# A helical minibinder against an aegerolysin-type hemolysin

A tryptophan set in a loop is the landmark of this site on an aegerolysin-type hemolysin from Ophiocordycipitaceae. Two more tryptophans lie in the strands of the site, and its loops are rich in serine. The binder is a helical protein of 76 residues. All structures and binding changes described here are computed predictions, not measurements.

Target sequence: MAYAQWIILLIANALPNRDIKVQNARADWGKFWKGNNRDNEMASWEVNQIVAGPGTTQGVKSCGRSDSASGTAGSLDLYDGDTRISHIWWNCPWGSKTNEFSALVDDSVRSLYHIDVSEHSLDAGSIGTVVVTIRNATGPSC

Starting binder: QEVDEELFKEEYGNFFEEVDEFDEKQLENAIKEAKKQIKMYERVGKEGSIKYQFSKYMLKYLKLKLKEKREEKENQ

Modelled complex:
């Protein structure tokens, strides 16, 4: 039952000239990890140092704690400068079949950004790898 | 606080079989983890959800199993 519950969040920045920053990361359940070894725990303050430059992708990884009945649940915010784009939340419970994931663009900036979310598991197993792509919203048609 | 047991069994498939294999330390850890999950639902305002109700039921079950484990040791 080592690390059965996990998520890998890939933040793909499709903004042409802006950084996307991770802020306010928290692990409500489980932990963040770094590199290729889930034993390499990453503190929330380290996650808050992640910056995805234009056209790049950065990962945020979380899992349940090893040798325990641990799921992963947590959240983080995506920022463009001082503007919050989205509050991302996930819940991948231990023992439970279904998962939860949310990555909606904040209402106040919905005219400025669009987020695409890749397929991921909500009804079995771990959430898996979720690609969250941030791009400029298209303006009104001609 | 009544849990729909059919929905719980559907959602939590092998939970009971896995927990039956737990020793005292594993049960103590599982209780700690269940409390973290319950706190998470409360923090995000989902106390009305079915998953919250299931988590509370799971915590109650784990506490009962731990009590049974401790009583077995006292009688040895």
């Amino acid at each position: 039952m080592a690390y059965a519950q996990w998520i890998i969040l890939l933040i793909a920045n499709a903004l042409p000239n802006r950084d996307i920053k991770v802020q306010n990361a928290r692990a409500d359940w489980g932990k963040f990890w770094k590199g290729n070894n889930r034993d390499n725990e990453m503190a929330s303050w380290e996650v808050n140092q992640i910056v995805a430059g234009p056209g790049t992708t950065q990962g945020v990884k979380s899992c349940g704690r090893s040798d325990s009945a641990s799921g992963t649940a947590g959240s983080l915010d995506l920022y463009d400068g001082d503007t919050r784009i989205s509050h991302i939340w996930w819940n991948c419970p231990w023992g439970s079949k279904t998962n939860e994931f949310s990555a909606l663009v904040d209402d106040s900036v919905r005219s400025l950004y669009h987020i695409d979310v890749s397929e991921h598991s909500l009804d079995a197993g771990s959430i898996g790898t979720v690609v969250v792509t941030i791009r400029n919203a298209t303006g009104p048609s001609c | 606080q009544e849990v729909d047991e059919e929905l719980f069994k559907e959602e939590y498939g092998n939970f009971f079989e896995e927990v039956d294999e737990f020793d005292e330390k594993q049960l103590e850890n599982a209780i700690k983890e269940a409390k973290k999950q319950i706190k998470m639902y409360e923090r995000v305002g989902k106390e009305g959800s079915i998953k919250y109700q299931f988590s509370k039921y799971m915590l109650k079950y784990l506490k009962l199993k731990l009590k049974e484990k401790r009583e077995e040791k006292e009688n040895q």

Initially, the binder's first helix meets the target loop running from Trp94 to Thr98, while its third helix crosses target Trp29 and Trp89. Each round mutates the incumbent, the best design so far. Mutated residues always belong to the binder.

## The Ser96 loop and the tryptophans

Round 1 changes glutamate 11 to glutamine and methionine 40 to phenylalanine, and the variant is predicted to bind worse. In the incumbent, Glu11 hydrogen-bonds to target Ser96 and Thr98 and to the backbone of Lys97 and Thr98, while Met40 rests on target Asp28, Ala73, Trp89 and Asn91. The variant cannot be placed reliably. Losing a charged acceptor or adding a rigid ring could each be responsible.

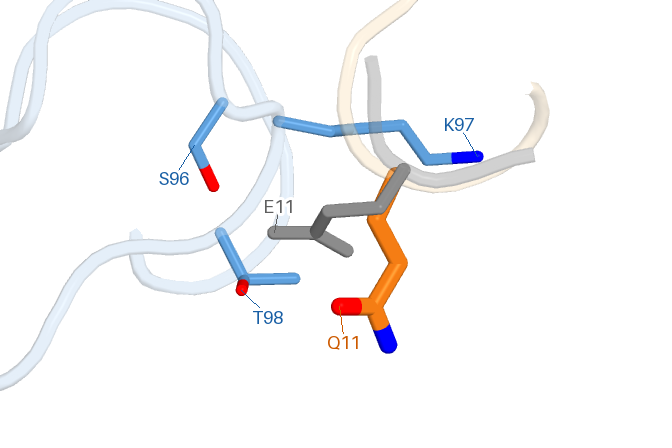
Glutamate 11 to glutamine, laid onto the earlier pose beside target Ser96, Lys97 and Thr98, with the old side chain gray, the new one orange and target residues blue. Only one of the repeated predictions is pictured each time, with dashes for its possible hydrogen bonds; the description keeps to bonds found in a majority of the models.

Round 2 tries glycine in place of glutamine 37; modelled binding rises. Gln37 lies against target Trp29, which glycine only grazes. Binder Met40 now reaches that ring, and Glu33 trades its earlier hydrogen bond to Trp29 for one involving backbone. Glycine usually destabilizes helices, but here it may let the helix settle closer. The mutation is carried forward.

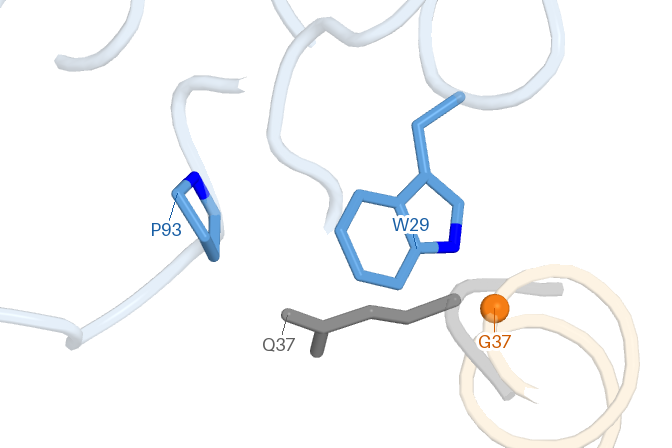
Glutamine 37 to glycine, with target Trp29 and Pro93.

In round 3, grafting phenylalanine 22 to leucine and lysine 46 to alanine onto the incumbent greatly loosens its predicted grip. Phe22 contacts target Ala69 and Trp94, and Lys46 lies along target Trp89. Both replacements offer less surface to a tryptophan, which may be why no dependable complex emerges.

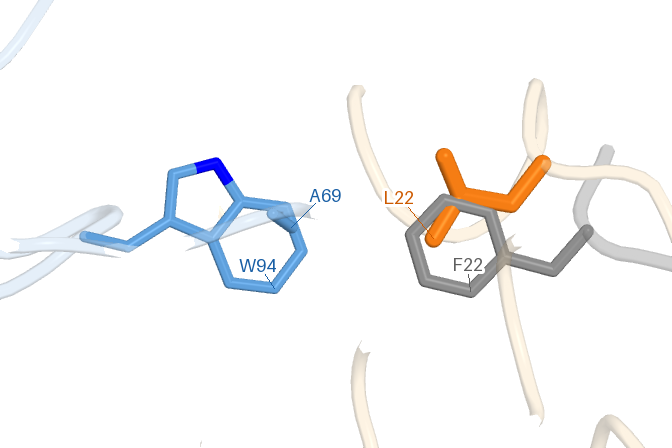
Phenylalanine 22 to leucine, with target Ala69 and Trp94.

## The Ser68 loop and neighbouring contacts

Round 4 changes glutamine 26 to tyrosine, and predicted affinity stays about level with the incumbent. Gln26 has no steady partner, whereas tyrosine covers target Asp67, Ser68 and Ala69 and hydrogen-bonds to the Ser68 backbone. Binder Asn29 also engages this loop. The added contacts bring no clear gain, and the mutation is set aside.

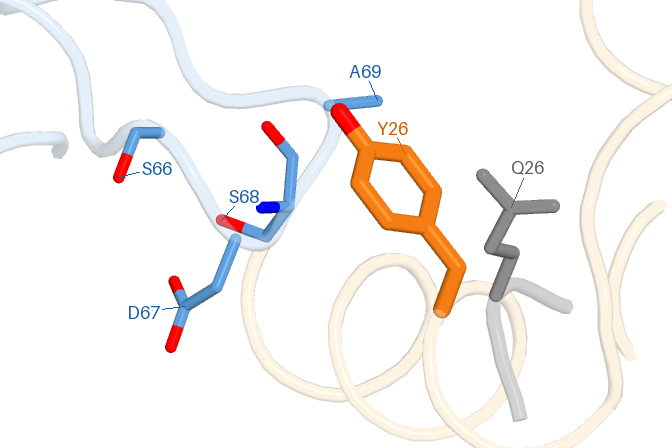
Glutamine 26 to tyrosine, with target Ser66 through Ala69.

With glutamate 33 to tyrosine and lysine 46 to valine in round 5, computed affinity falls sharply. Glu33 hydrogen-bonds to target Ser70 and, through backbone, to Trp29; Lys46 rests on target Trp89. The variant has no trustworthy placement. Tyrosine may be too bulky for its polar surroundings, and valine too short to replace lysine.

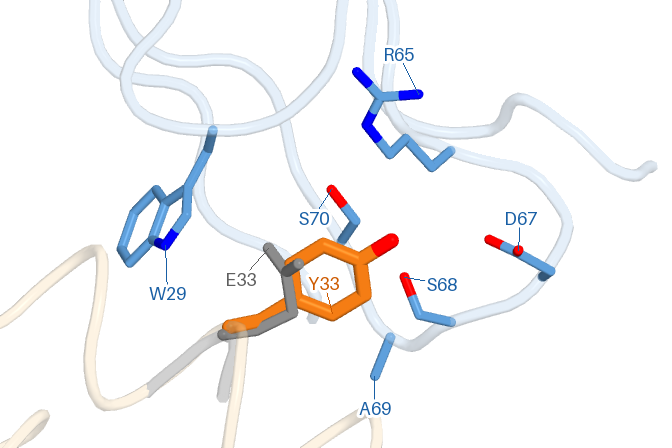
Glutamate 33 to tyrosine, laid onto the earlier pose near target Trp29, Arg65 and Ser70.

With glutamate 11 to glutamine and lysine 36 to methionine in round 6, predicted binding weakens greatly. Glu11 holds the target's Ser96 to Thr98 segment, and Lys36 leans on target Trp29. Both mutations roughly preserve size while removing a charge, yet the binding mode becomes uncertain. Their effects cannot be separated.

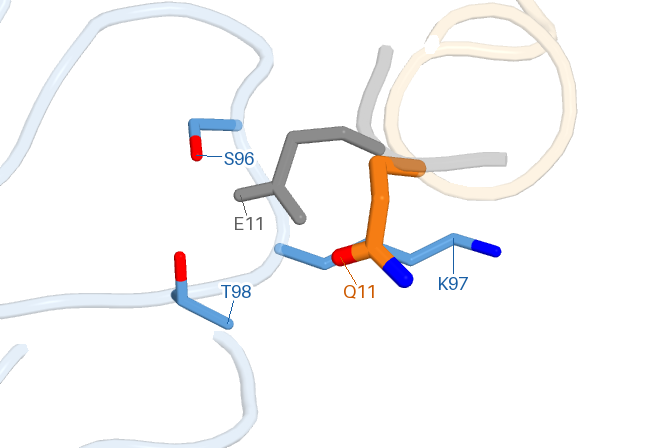
Glutamate 11 to glutamine, superposed on the earlier pose with target Ser96, Lys97 and Thr98.

Round 7 changes alanine 30 to glutamine and leucine 62 to phenylalanine, and the variant is expected to bind better. Ala30 makes no lasting contact, but glutamine reaches target Ala69 and hydrogen-bonds to its backbone, a natural partner for an amide. Position 62 stays clear of the target, though it could influence the binder's own packing. Both mutations join the incumbent.

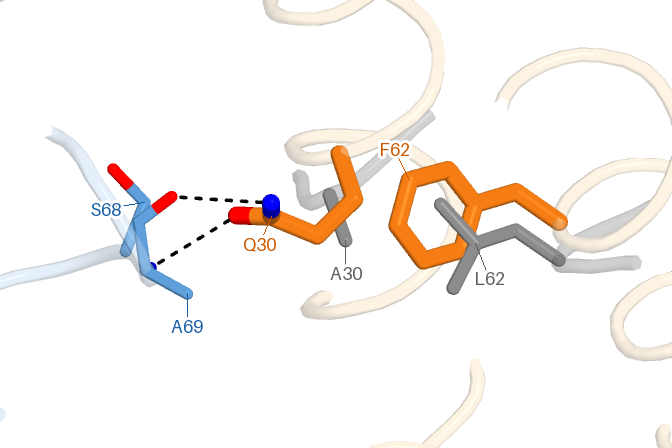
Alanine 30 to glutamine and leucine 62 to phenylalanine, with target Ser68 and Ala69.

## From Trp94 to Glu100

Round 8 tries tyrosine 12 to phenylalanine with glutamate 18 to glycine; binding drops in the model. Phe12 preserves the tyrosine's packing on target Gly95 and Ser96, but Gly18 gives up the glutamate's contact with target Trp94. Binder Phe22 also leaves Trp94, and Lys51 loses hydrogen bonds to target Ser96 and the Thr98 backbone. Glycine may loosen the second helix, although the missing tyrosine hydroxyl could also matter.

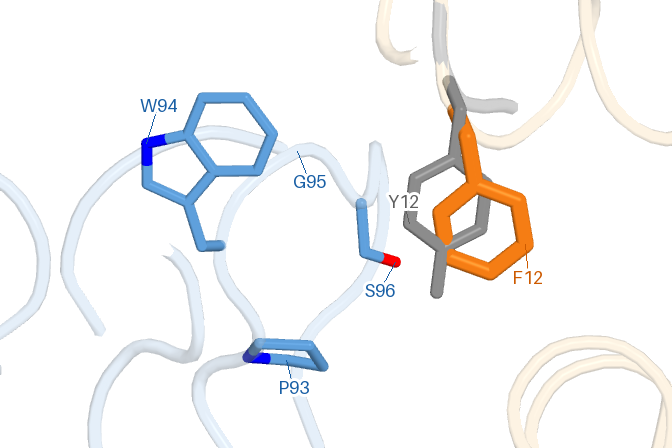
Tyrosine 12 to phenylalanine, with target Pro93 through Ser96.

In round 9, introducing lysine 36 to arginine and lysine 51 to histidine loosens the predicted grip. Lys36 only skims target Asp28 and Trp29, whereas arginine hydrogen-bonds to the backbone of Ala27 and Asp28. His51, however, keeps only packing on target Thr98, losing the lysine's hydrogen bonds to Ser96 and Thr98 and its contact with Glu100. The loss of that long, charged donor plausibly outweighs what arginine adds.

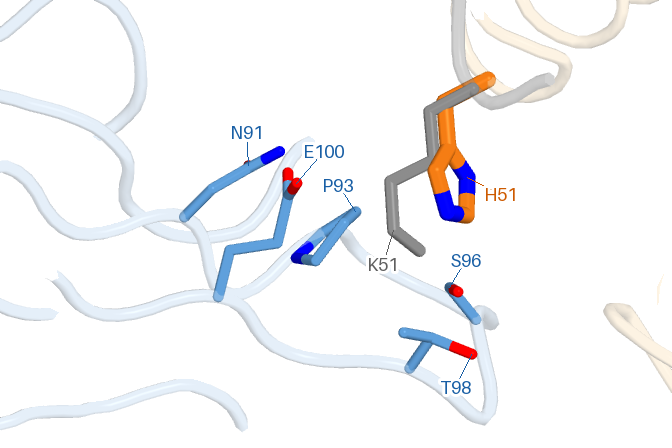
Lysine 51 to histidine, with target Ser96, Thr98 and Glu100.

Round 10 changes glutamate 11 to alanine and arginine 43 to phenylalanine, and predicted affinity sinks far below the incumbent's. Alanine cannot supply the side-chain hydrogen bonds of Glu11 to the target's Ser96 loop. Phenylalanine cannot replace the salt bridge from Arg43 to target Asp28, even though it removes a positive charge near target Arg26. No reliable complex is found.

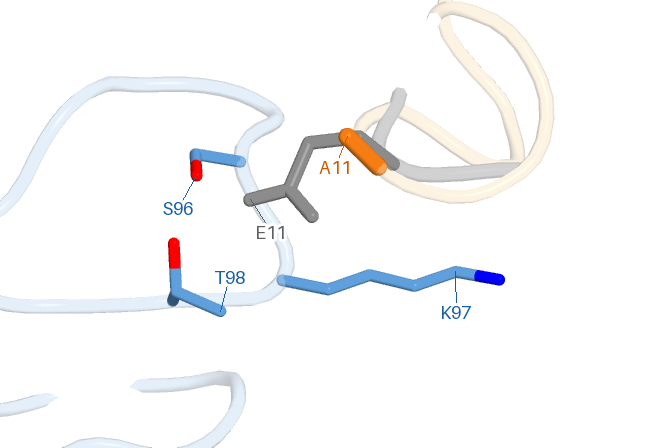
Glutamate 11 to alanine, with target Ser96, Lys97 and Thr98.

## The strands around Trp89

With methionine 40 to lysine and lysine 46 to isoleucine in round 11, modelled affinity falls steeply. Met40 sits among target Asp28, Trp29, Ala73 and Trp89, a largely nonpolar patch where a charge may be costly to bury. Lys46 both rests on target Trp89 and forms a salt bridge with Glu100, which isoleucine cannot do. The variant's position is unresolved.

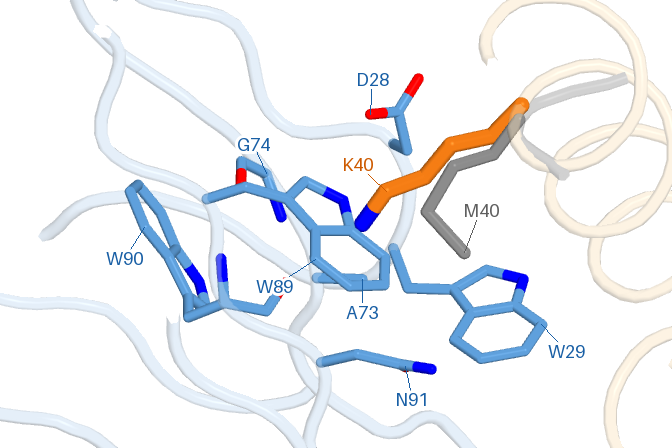
Methionine 40 to lysine, laid onto the earlier pose among target Asp28, Trp29, Ala73 and Trp89.

With valine 44 to leucine in round 12, predicted binding holds steady. Either side chain packs against target Trp89. With leucine, binder Met40 loses that ring, Lys46 its salt bridge to target Glu100, and Lys51 its packing on target Thr98. The larger residue appears tolerated without being useful, so valine stays.

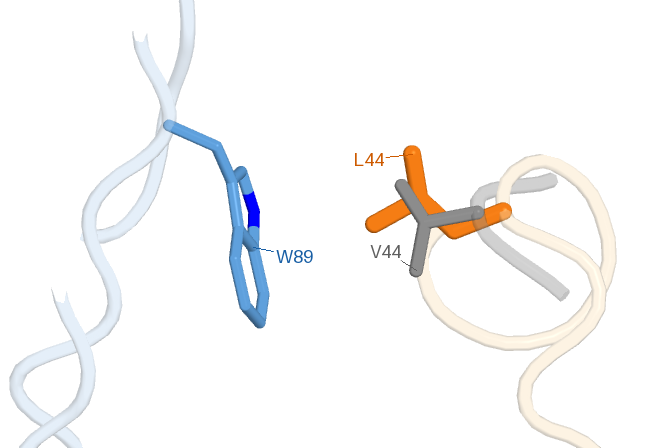
Valine 44 to leucine, with target Trp89.

## Beside Trp29 and Trp94

Round 13 changes glutamate 33 to leucine and lysine 36 to serine, and the variant is predicted to bind far worse. In this incumbent, Glu33 has a backbone hydrogen bond with target Trp29, and Lys36 only brushes Asp28 and Trp29. The variant finds no convincing placement, and such light contacts do not explain so large a loss.

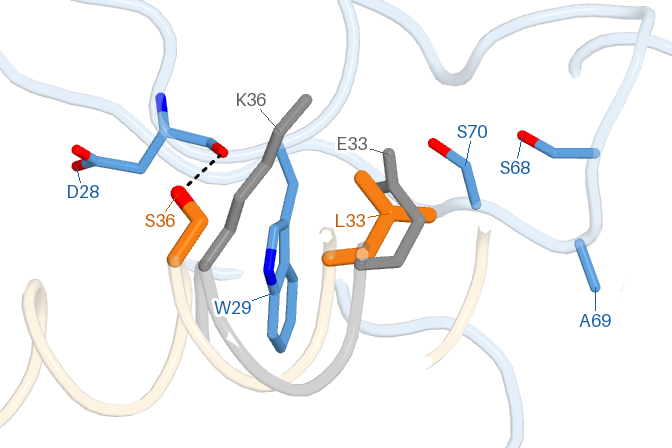
Glutamate 33 to leucine and lysine 36 to serine, with target Asp28, Trp29 and Ser70.

Round 14 tries phenylalanine 15 to glycine with lysine 36 to histidine; computed binding drops sharply. Phe15 packs against target Trp94, while Lys36 is marginal to the interface. Glycine removes an aromatic partner and may weaken the second helix, making it the likelier cause, but no dependable structure is available to check this.

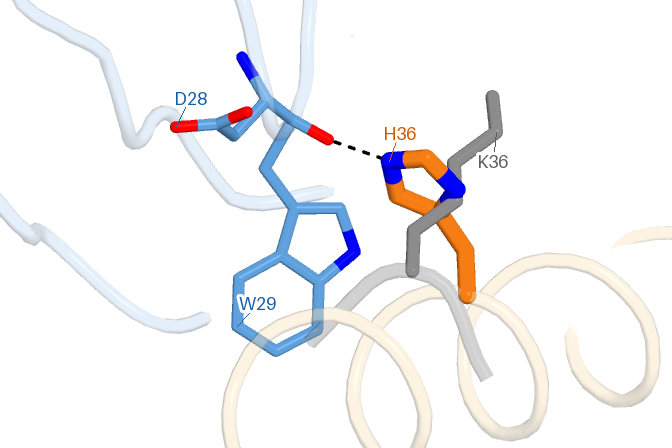
Lysine 36 to histidine, with target Asp28 and Trp29.

In round 15, grafting on tyrosine 12 to phenylalanine and methionine 40 to tyrosine greatly weakens the predicted grip. Tyr12 lies over target Gly95 and Ser96, and Met40 occupies the patch between target Trp29 and Trp89. The complex becomes uncertain. Since Phe12 keeps its contacts in round 8, suspicion falls on Tyr40, whose ring may not fit where a flexible methionine does.

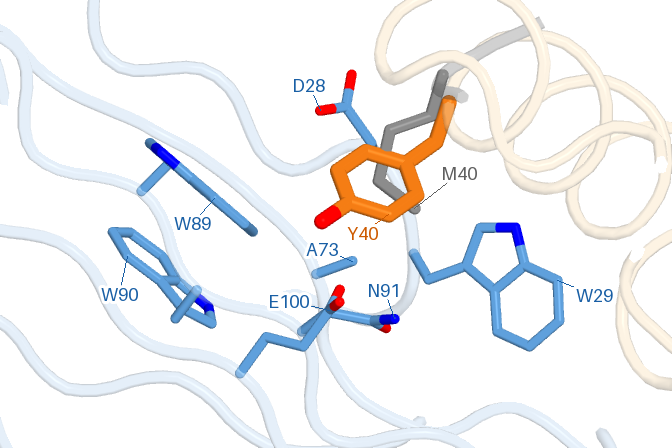
Methionine 40 to tyrosine, with target Asp28, Trp29, Ala73 and Trp89.

## The loops flanking Trp29

Round 16 changes glutamine 26 to tyrosine and alanine 34 to phenylalanine, and predicted affinity rises above the incumbent's. Neither original residue contacts the target steadily. Tyr26 now lies on target Asp67 and Ser68 and hydrogen-bonds to the Ala69 backbone, while Phe34 reaches target Trp94, although binder Lys51 loses some contacts. Tyr26 alone is neutral in round 4, which points to Phe34 or the combination, but the incumbent has changed since then. Both are retained.

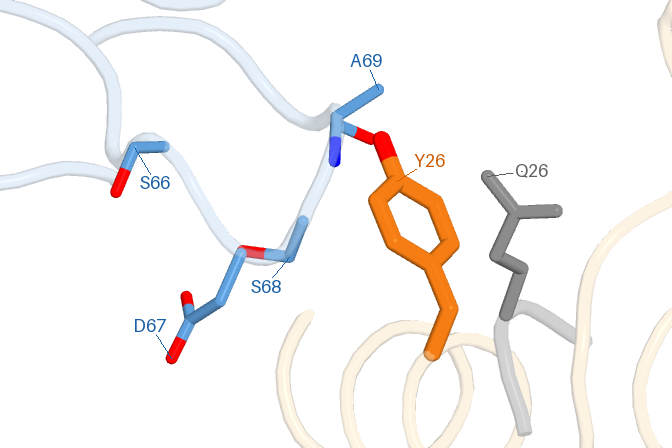
Glutamine 26 to tyrosine, with target Ser66, Asp67, Ser68 and Ala69.

With glutamate 18 to isoleucine and glutamine 53 to leucine in round 17, computed affinity rises. Glu18 by now has no steady partner, Ile18 just grazes target Trp94, and position 53 remains off the interface. Binder Asn29 gains a hydrogen bond to target Asp67, while Glu11 loses its bonds to Thr98 and its backbone pairing with Lys97. These shifts do not clearly explain the gain, which may reflect packing within the binder. Both mutations are carried forward.

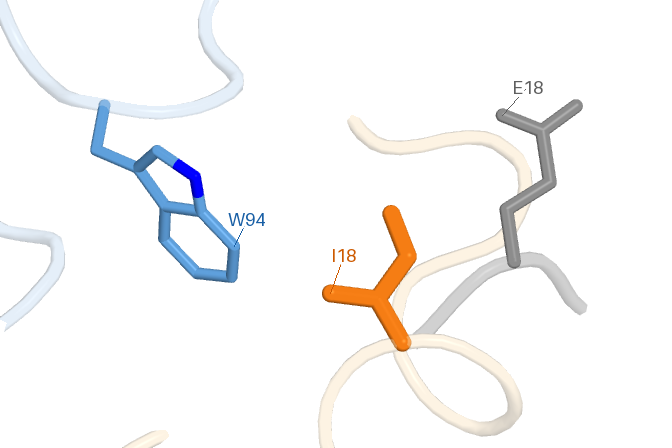
Glutamate 18 to isoleucine beside target Trp94, with the old binder laid onto the new pose.

With glutamate 11 to glutamine and tyrosine 41 to glutamate in round 18, predicted binding weakens severely. Glu11 still hydrogen-bonds to target Ser96 and the Lys97 backbone. Tyr41 sets its ring on target Trp29 and hydrogen-bonds to Asn91, a double role that glutamate is poorly suited to fill. The variant cannot be positioned with confidence.

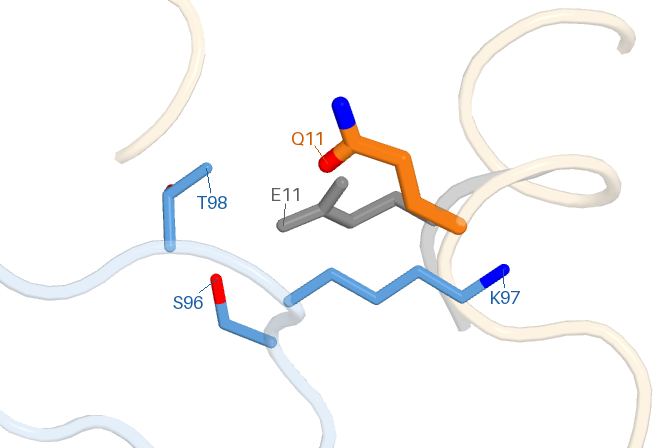
Glutamate 11 to glutamine, overlaid on the earlier pose by target Ser96, Lys97 and Thr98.

Round 19 changes glutamine 30 to tyrosine and glycine 37 to lysine, and the variant is expected to bind far worse. Gln30 hydrogen-bonds to the backbone of target Ala69, and Gly37 sits just off target Asp28 and Trp29. No reliable arrangement results. A long side chain at 37 may undo the close approach inferred in round 2, and tyrosine may fit poorly at 30.

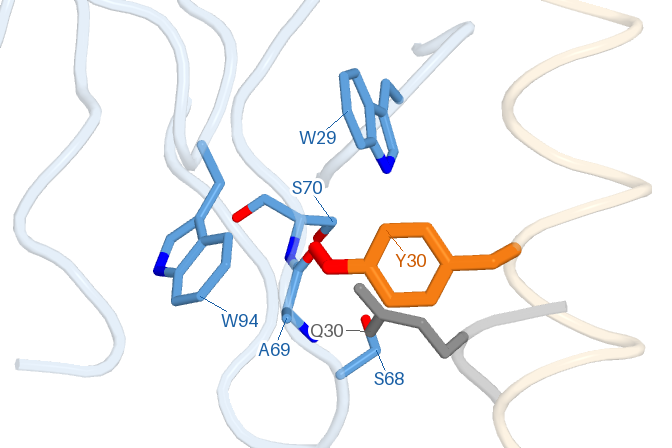
Glutamine 30 to tyrosine, laid out with target Trp29, Ala69, Ser70 and Trp94.

## The interface as a whole

The best design is the incumbent from round 17, which has a confidently modelled interface and is predicted to bind far better than the start. It carries Ile18, Tyr26, Gln30, Phe34, Gly37, Leu53 and Phe62.

Final binder: QEVDEELFKEEYGNFFEIVDEFDEKYLENQIKEFKKGIKMYERVGKEGSIKYLFSKYMLKYFKLKLKEKREEKENQ

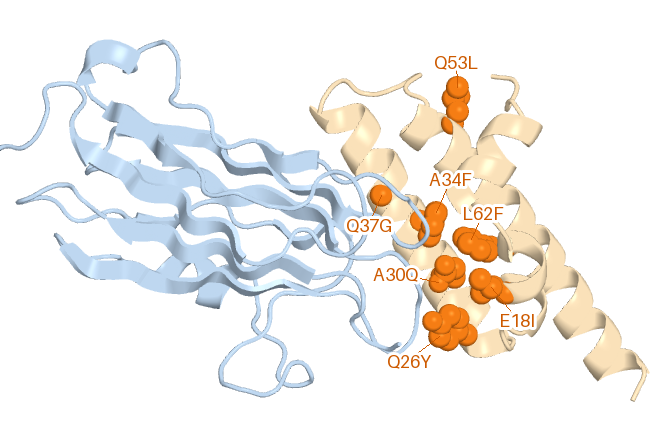
The final complex, with the target pale blue, the binder pale orange and side chains that differ from the start as orange spheres.

The predictions favor a third helix that lies close over target Trp29, with glycine at binder position 37, the only improvement isolated by a single mutation. Around it they favor aromatic rings at 34 and 41, with Phe34 resting on target Trp29 and Ser70 in the final model. A flexible nonpolar Met40 and either valine or leucine at 44 suit the patch around target Trp89, and binder Phe15 covers target Trp94.

At the polar edges, the predictions favor hydrogen-bonding and charged side chains. Binder Tyr26, Asn29 and Gln30 engage the backbone of the target's Asp67 to Ala69 loop, and Glu33 pairs with target Arg65 and Ser70. Binder Glu11 and Lys51 hold the target's Ser96 to Thr98 segment, with Tyr12 packed alongside. Binder Arg43 and Lys46 form salt bridges with target Asp28 and Glu100, respectively.

The modelled losses argue against a ring or a charge at 40, a long side chain at 37, glycine in the second helix, and replacing Glu11, Glu33, Lys36, Tyr41, Arg43, Lys46 or Lys51. Most of these cautions come from paired mutations, so they mark positions to treat carefully without showing each to be essential.